Researcher: How does a small protein grip an exposed hydrophobic helix while also satisfying the charges, hydroxyls and backbone groups around it? That is the problem at this site on riboflavin synthase from Aquifex aeolicus.

The target is MFTGLVEDLGKVKNLTLSSKGAKLSVETKLEDVKLGDSVSVNGACLTVVDIKSSTLTFDVSPETLKRTNLGKLKTGDYVNLERALRVGERLGGHIVQGHVDFTAPVKSFNFLGEHYELVIEIPEEWSIYVVEKGSIALDGISLTVNYVKENKVFINIIPHTYKSTNLQFKKVGDLLNVETDILGKYVINYLNKLKKKEDIFKEFLKW

The starting minibinder is GLSLKDFSPDMTPEEVAKKLAKVVMKEFRKEYPELPEKSEENTEDLLLKDYKKNPKFYKKLLKNR

This is the structural model for those sequences.
Amino acid sequence: MFTGLVEDLGKVKNLTLSSKGAKLSVETKLEDVKLGDSVSVNGACLTVVDIKSSTLTFDVSPETLKRTNLGKLKTGDYVNLERALRVGERLGGHIVQGHVDFTAPVKSFNFLGEHYELVIEIPEEWSIYVVEKGSIALDGISLTVNYVKENKVFINIIPHTYKSTNLQFKKVGDLLNVETDILGKYVINYLNKLKKKEDIFKEFLKW
Amino acid sequence: GLSLKDFSPDMTPEEVAKKLAKVVMKEFRKEYPELPEKSEENTEDLLLKDYKKNPKFYKKLLKNR
């Protein structure tokens, strides 16, 4: 489990694709990382399978490659890194599972004088999970939705977040890993269970 | 729990959303007890959005006996 508060901007050393998925190696300043630990890499929860000096190596499943932008990484690219929450740590951002739902293209990304406006385009079926002033994770970064217009999501990015994450390198057309807020998933799933009941009167009449 | 007496025919969509949000948030906090107060407001907004798009379910709640 993660917070979407990025701890380090890691540098890709190698991505090796195979029929079993991929091995991803990332140079990082993260401390106190051990074999078997979970690390968020652009918002995808990955397990550390090797450590050599300051380089972490991860196994990436075929499913993760399909659902994320990780398969497009090249040597020298930057990725957002966050260690898994430890028992007793504060939740600073929002609940981020590290389970990427889909990728979304950057539609625009402009400096507006005091902050940046980032616009992404999401699949229409996912729009119900995204609400104005709610939370969203983009490449593992906890962000607040400014507003939603149709299937476009508008997000204000402060300069600190831009400079401390891989957002500084994103251009129009680039893909971001998106995880919608678990709160929205929980609420919608709860409602769907209620709506599928044949007769609301049966539920109330039990009282 | 949720009861027919908790809803009346004169409730606005906003009042319905607020009441349902409290029920949903009570269940969600069993797994995530340290959720921010903002989470309740976000739940209200999700429910209100759903009400405006799909009013049939909510109108049944208001008309039930």
């Amino acid at each position: 489990m993660f917070t979407g508060l990025v701890e380090d901007l890691g540098k890709v050393k190698n991505l090796t694709l195979s029929s079993k998925g991929a091995k991803l190696s990332v140079e990082t300043k993260l401390e106190d990382v051990k074999l078997g630990d979970s690390v968020s890499v652009n918002g995808a929860c990955l397990t550390v399978v090797d450590i050599k000096s300051s380089t972490l190596t991860f196994d990436v499943s075929p499913e993760t490659l399909k659902r994320t932008n990780l398969g497009k990484l090249k040597t020298g690219d930057y990725v957002n890194l966050e260690r898994a929450l430890r028992v007793g740590e504060r939740l600073g951002g929002h609940i981020v599972q590290g389970h990427v739902d889909f990728t979304a293209p950057v539609k625009s990304f402009n400096f507006l004088g005091e902050h940046y406006e980032l616009v992404i385009e999401i699949p229409e079926e996912w729009s119900i999970y995204v609400v104005e002033k709610g939370s969203i994770a983009l490449d593992g970064i906890s962000l607040t939705v400014n507003y939603v217009k149709e299937n476009k999501v508008f997000i204000n990015i402060i300069p600190h977040t831009y400079k401390s994450t891989n957002l500084q390198f994103k251009k129009v057309g680039d893909l971001l890993n998106v995880e919608t807020d678990i709160l929205g998933k929980y609420v919608i799933n709860y409602l769907n269970k209620l709506k599928k009941k044949e007769d609301i009167f049966k539920e109330f009449l039990k009282w | 729990g949720l009861s027919l007496k908790d809803f009346s025919p004169d409730m606005t969509p906003e009042e319905v959303a607020k009441k349902l949000a409290k029920v949903v948030m009570k269940e969600f906090r069993k797994e995530y007890p340290e959720l921010p107060e903002k989470s309740e407001e976000n739940t209200e907004d999700l429910l209100l959005k759903d009400y405006k798009k799909n009013p049939k379910f909510y109108k049944k709640l208001l008309k039930n006996r």

Modeller: All structures and binding effects here are computed predictions, not laboratory measurements. Each variant is built on and compared with the template, the best binder so far.

Researcher: Suppose the binder has tyrosine in place of Leu4. What happens to binding?

Modeller: Probably little, so the template stays. This loop leucine has no steady partner. Tyrosine reaches target Phe201 and Leu205, and the binder's first residues hydrogen-bond to target Trp207 through their backbones, without evident benefit.

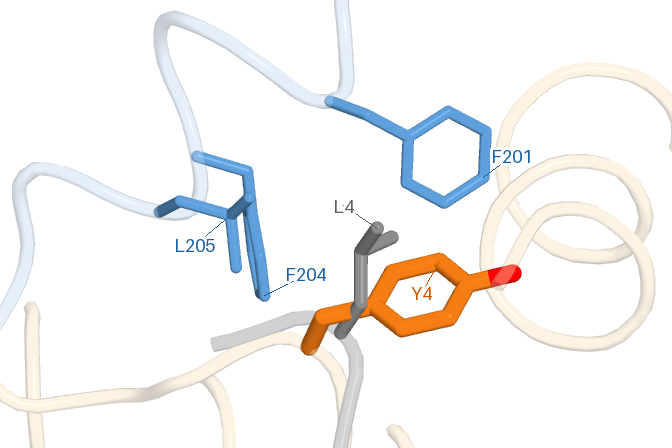
Tyrosine (orange) in place of Leu4 (gray), with target Phe201, Phe204 and Leu205 (blue). Throughout, dashed lines are the polar contacts of just the one model drawn; the discussion ignores those that don't recur across predictions.

Researcher: Is the variant with glutamate in place of Asn42 stronger or weaker?

Modeller: Stronger, by prediction, and it becomes the template. In helix 2, asparagine only grazes the target, whereas glutamate rests against target Gly134 and Leu183, and binder Ser39 also meets that leucine. The longer side chain's fit may outweigh repulsion from nearby target Asp181.

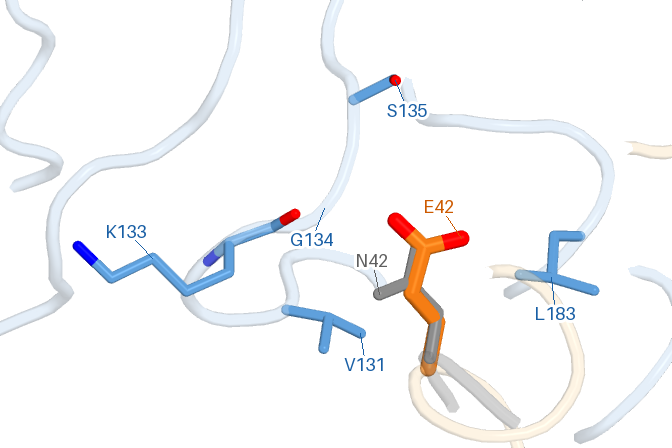
Glutamate in place of Asn42, with target Val131, Gly134 and Leu183.

Researcher: Do tryptophan in place of Leu47, alanine in place of Phe57 and valine in place of Lys60 make a better binder?

Modeller: No, a far worse one in the predictions. In the template, Leu47 covers target Val187 and Leu191, Phe57 lies against target Leu194, Lys195 and Glu198, and Lys60 pairs with that glutamate. The variant cannot be placed reliably, so crowding or lost packing is only a guess, and no single edit takes the blame.

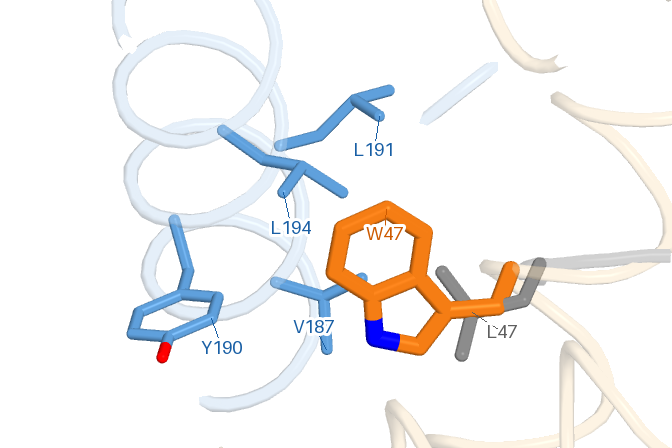
Tryptophan in place of Leu47, with target Val187, Tyr190, Leu191 and Leu194.

Researcher: With isoleucine in place of Val24 and aspartate in place of Glu27, does it bind more tightly?

Modeller: Yes, far more tightly as modelled, and both helix 1 edits are kept. Isoleucine meets the same target residues as valine: Tyr186, Val187 and Tyr190. Glutamate only brushes those tyrosines, while the shorter aspartate sits against Tyr190 and hydrogen-bonds to it. Fuller packing and the new bond may both contribute.

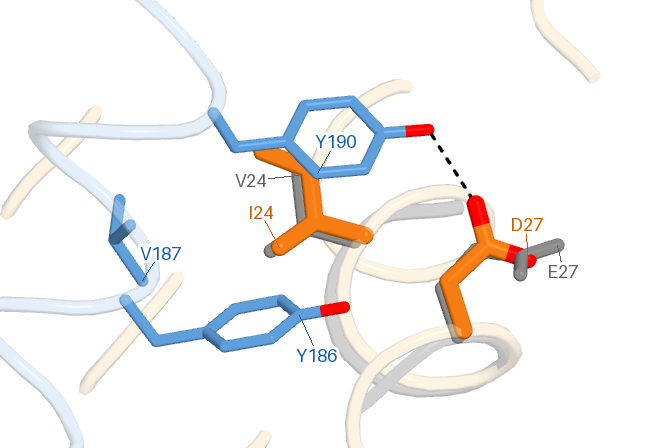
Isoleucine in place of Val24 and aspartate in place of Glu27, with target Tyr186, Val187 and Tyr190.

Researcher: Tell me whether tyrosine in place of Arg65 leaves binding better or worse.

Modeller: Neither; predicted binding is about equal, and the template stays. The terminal arginine has no lasting contact. Tyrosine finds target Trp207, but a contact between two chain ends may be too mobile to matter.

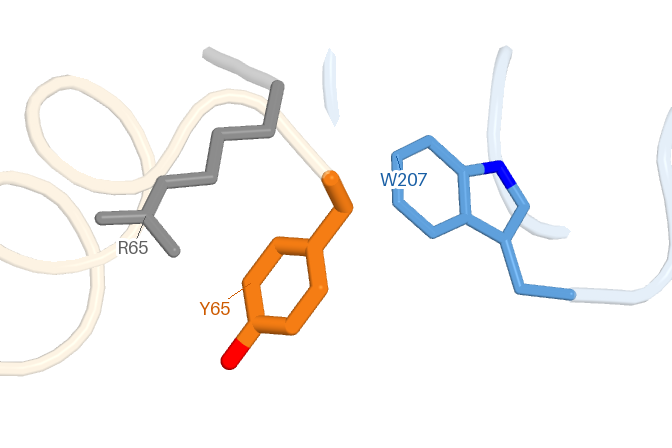
Tyrosine in place of Arg65, with target Trp207 and the old binder overlaid on the new pose.

Researcher: Suppose we put tyrosine in place of Glu42. What happens?

Modeller: Binding is expected to weaken slightly, so glutamate stays. The ring keeps target Gly134 and Leu183, adds Val131 and meets Asp181 without charge repulsion. Elsewhere, however, binder Asp27 loses target Tyr190, which may cancel those gains.

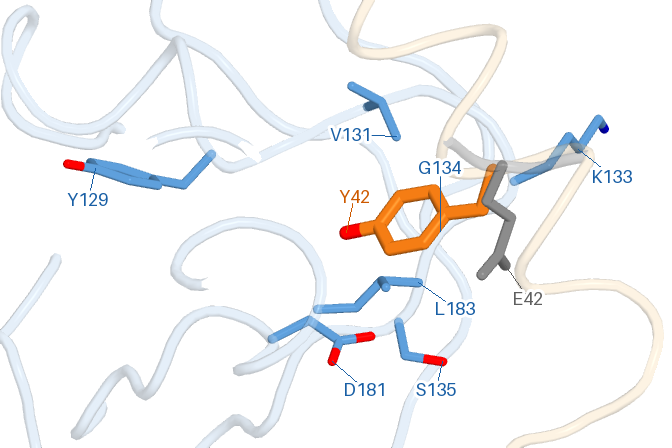
Tyrosine in place of Glu42, with target Val131, Gly134, Asp181 and Leu183.

Researcher: Which describes methionine in place of Phe57, stronger or weaker?

Modeller: Far weaker, as computed. From helix 3, both side chains touch target Leu194 and Lys195, but a flexible methionine may brace the interface less well than a broad, rigid ring. Binder Asp27 also loses its bond to target Tyr190.

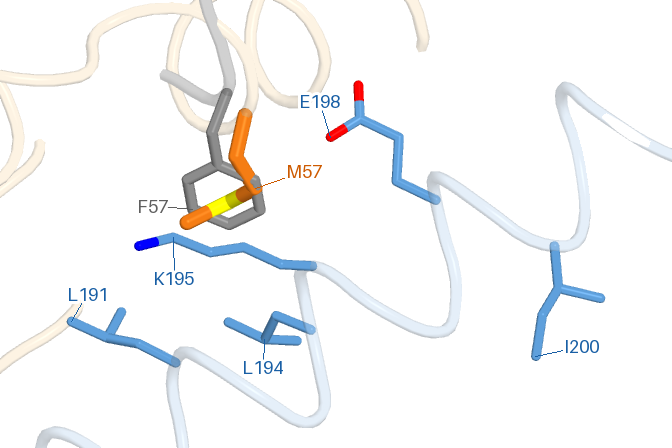
Methionine in place of Phe57, with target Leu194, Lys195 and Glu198.

Researcher: Do tryptophan in place of Phe57, tyrosine in place of Lys60 and leucine in place of Asn64 improve the binder?

Modeller: No, it is predicted to be worse. Tryptophan keeps phenylalanine's partners and hydrogen-bonds to target Glu198. The other two positions, previously without steady partners, both reach target Phe201, and the tyrosine also meets Glu198, Lys202 and Leu205. These added contacts do not explain the decline.

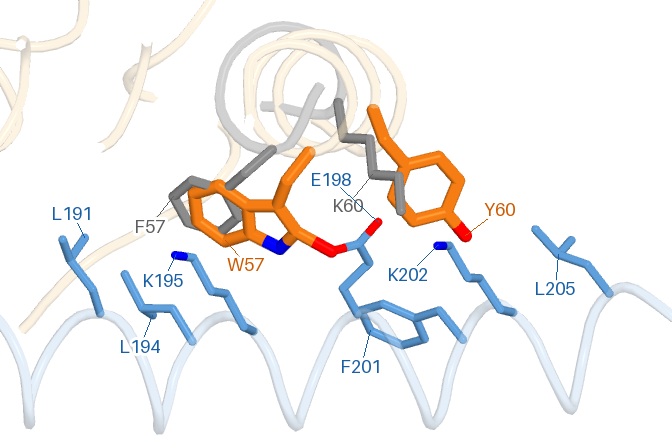
Tryptophan in place of Phe57 and tyrosine in place of Lys60, with target Leu194, Glu198 and Phe201.

Researcher: Does the variant with glutamate in place of Asp27 bind more tightly?

Modeller: No, less tightly in the model. This reversal trades the hydrogen bond and packing with target Tyr190 for a glancing touch on Tyr186. Charge is unchanged and binder Ile24 remains, so aspartate's shorter reach appears to matter in itself.

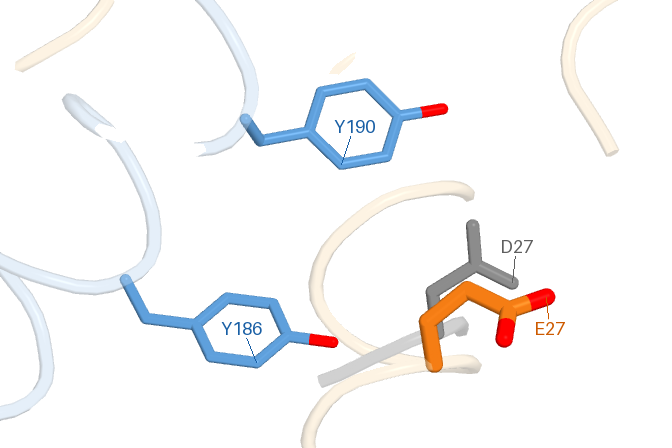
Glutamate in place of Asp27, with target Tyr186 and Tyr190.

Researcher: Tell me how binding fares with valine in place of Asp27 and methionine in place of Lys53.

Modeller: Far worse, by prediction. Valine's side chain cannot hydrogen-bond to target Tyr190 and meets Trp207 instead. The binder shifts, its first loop gaining contacts with the target's tail while its Ile24 leaves target Tyr186 and Val187. Position 53, in helix 2, only skims target Ile128 either way.

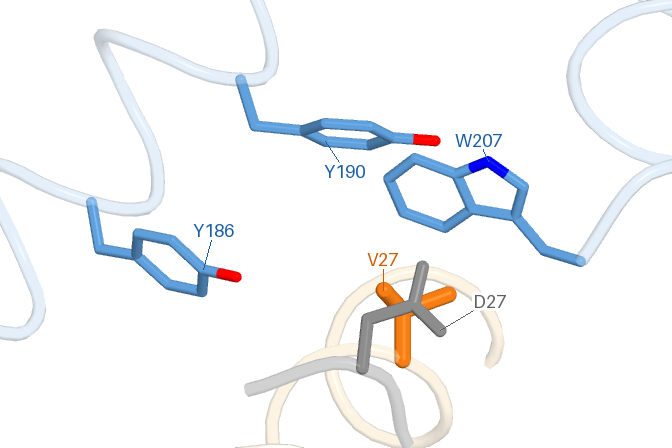
Valine in place of Asp27, with target Tyr186, Tyr190 and Trp207.

Researcher: Suppose tyrosine goes in place of Asn54. What follows?

Modeller: Binding is predicted to weaken. This loop position goes from grazing target Lys195 to lying against it, but binder Asp27 loses target Tyr190 and binder Leu47 loses target Val187. A gain at the rim seems to cost more central contacts.

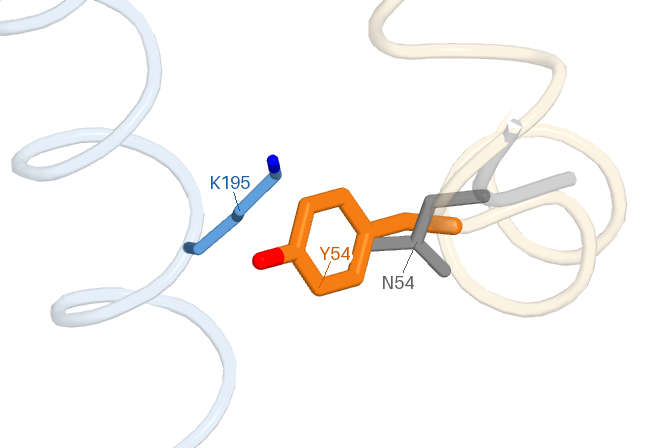
Tyrosine in place of Asn54, with target Lys195.

Researcher: Take methionine in place of Leu20, methionine in place of Phe28 and valine in place of Leu47. Stronger or weaker?

Modeller: Stronger, as modelled, and all three enter the template. Position 20 still only brushes target Leu191 and Leu194. Met28, in helix 1, keeps target Ile182, Leu183 and Tyr186 but loses a backbone hydrogen bond, and Val47 draws back from target Val187 and Leu191. Meanwhile binder Leu46 gains target Gly184, and binder Lys49 bonds to the backbone of target Ser127 and Val130. Slimmer side chains may let helix 2 settle closer, though no edit is isolated.

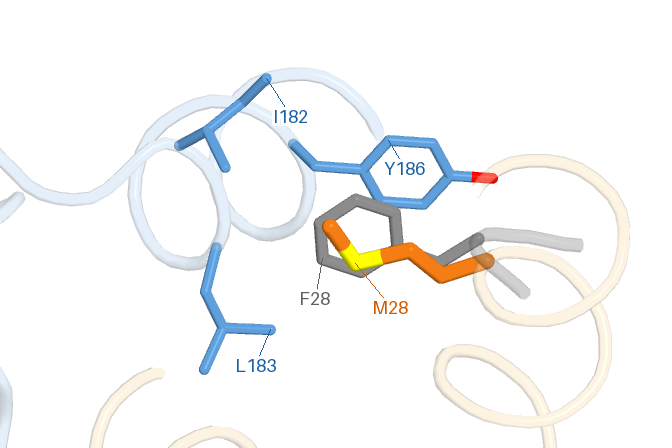
Methionine in place of Phe28, with target Ile182, Leu183 and Tyr186.

Researcher: Does valine in place of Asp27, on its own, make a better binder?

Modeller: No, a worse one is predicted. Valine leans on target Tyr186 and gives up Tyr190. Although binder Glu42 gains a bond to the backbone of target Ser135, that apparently cannot replace aspartate's hold on the tyrosine.

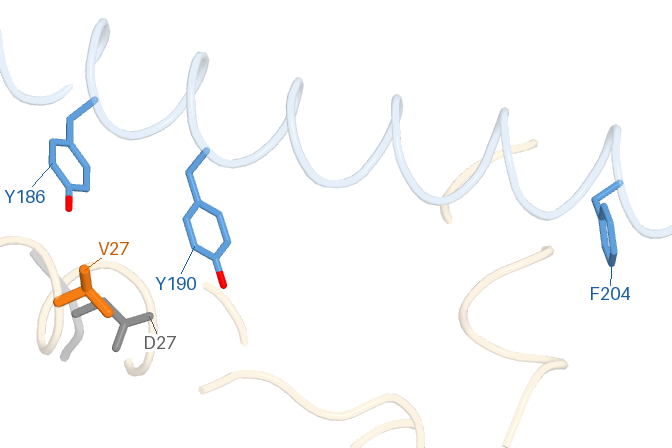
Valine in place of Asp27, with target Tyr186, Tyr190 and Phe204.

Researcher: With asparagine in place of Met28 and methionine in place of Tyr32, is binding tighter?

Modeller: No, computed binding is far weaker. Asparagine keeps target Tyr186 but loses Ile182 and Leu183, and binder Ile24 slips off that tyrosine. In the loop, Met32 retains target Ile95 and Ile182 and adds Tyr186. A short polar group on a hydrophobic patch is the likelier cause, though the edits come together.

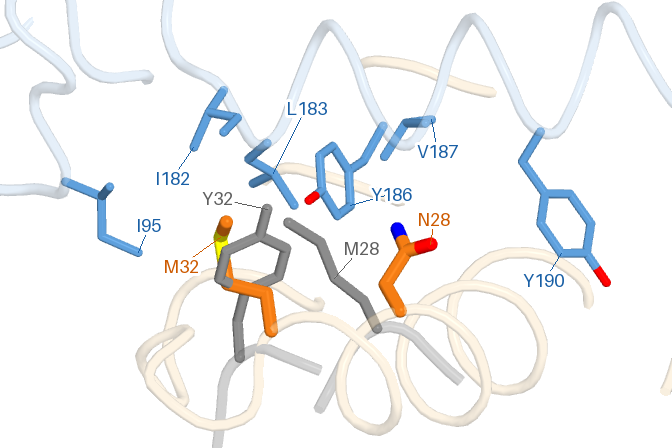
Asparagine in place of Met28 and methionine in place of Tyr32, with target Ile95, Ile182, Leu183 and Tyr186.

Researcher: Tell me whether lysine in place of Asp45 is better or worse.

Modeller: Better, by prediction, and it is carried forward. This helix 2 position still rests on target Val131 and now hydrogen-bonds to the backbone of Glu132. Lysine offers reach and a donor that aspartate lacks, and its positive charge may suit that acidic neighbour.

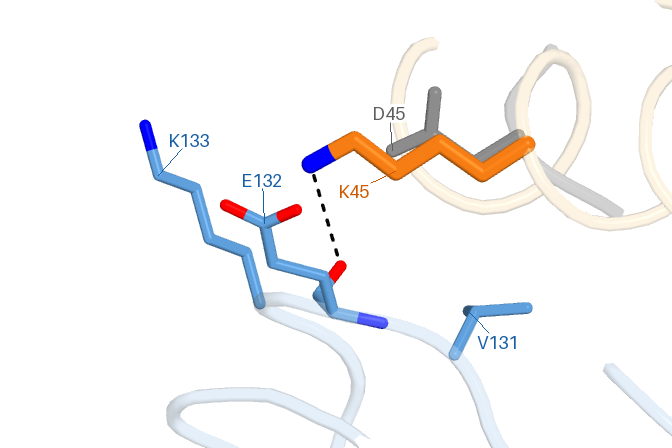
Lysine in place of Asp45, with target Val131, Glu132 and Lys133.

Researcher: Suppose we have phenylalanine in place of Met28, phenylalanine in place of Glu31 and tyrosine in place of Glu34. What happens?

Modeller: Binding is expected to weaken, so the template stays. Position 28 keeps target Leu183 and Tyr186, position 31 still hardly reaches that tyrosine, and loop position 34 firms up its contact with target Leu91. But binder Ile24 loses target Leu191 and binder Asp27 loses target Tyr190, suggesting that the added rings unsettle helix 1.

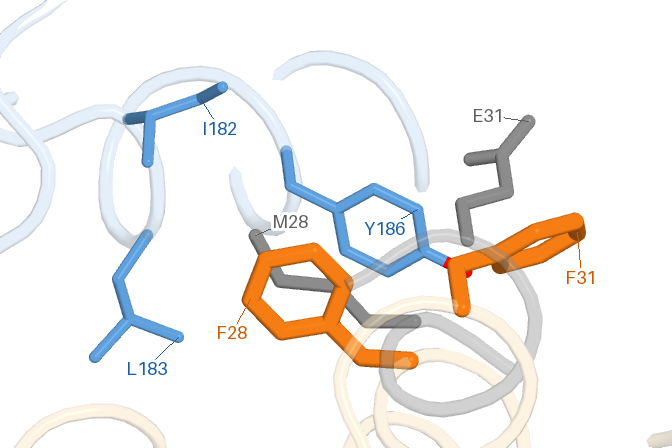
Phenylalanine in place of both Met28 and Glu31, with target Ile182, Leu183 and Tyr186.

Researcher: Which design ranks highest overall?

Modeller: The one carrying Met20, Ile24, Asp27, Met28, Glu42, Lys45 and Val47. It is predicted to bind far better than the start, with a confidently modelled interface.

Its sequence is GLSLKDFSPDMTPEEVAKKMAKVIMKDMRKEYPELPEKSEEETEKLVLKDYKKNPKFYKKLLKNR

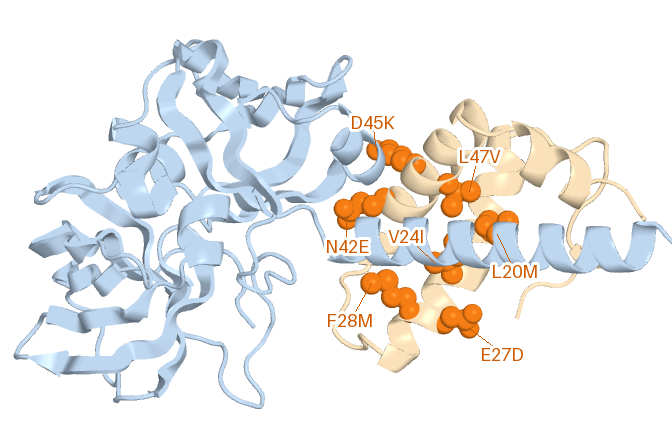
The final complex, with the target pale blue, the binder pale orange and side chains that differ from the start as orange spheres.

Researcher: So what does this target want from a binder?

Modeller: The predictions favor hydrophobic cover along the target helix from Ile182 to Leu194, supplied by binder Ile24, Met28, Tyr32, Leu46 and Phe57. Around it they favor polar groups of suitable length: aspartate at 27 for target Tyr190, glutamate at 42 against target Gly134 and Leu183, and lysine at 45 for the backbone of target Glu132. Binder Lys49 adds backbone bonds and binder Asp50 forms a salt bridge with target Lys195, though neither is varied.

They disfavor glutamate or valine at 27, methionine at 57 and, judging only from combined edits, a small polar residue at 28 or a bulky one at 47. Extra aromatic rings at the edges bring no predicted gain, and are best avoided where they cost binder Asp27 its bond to target Tyr190.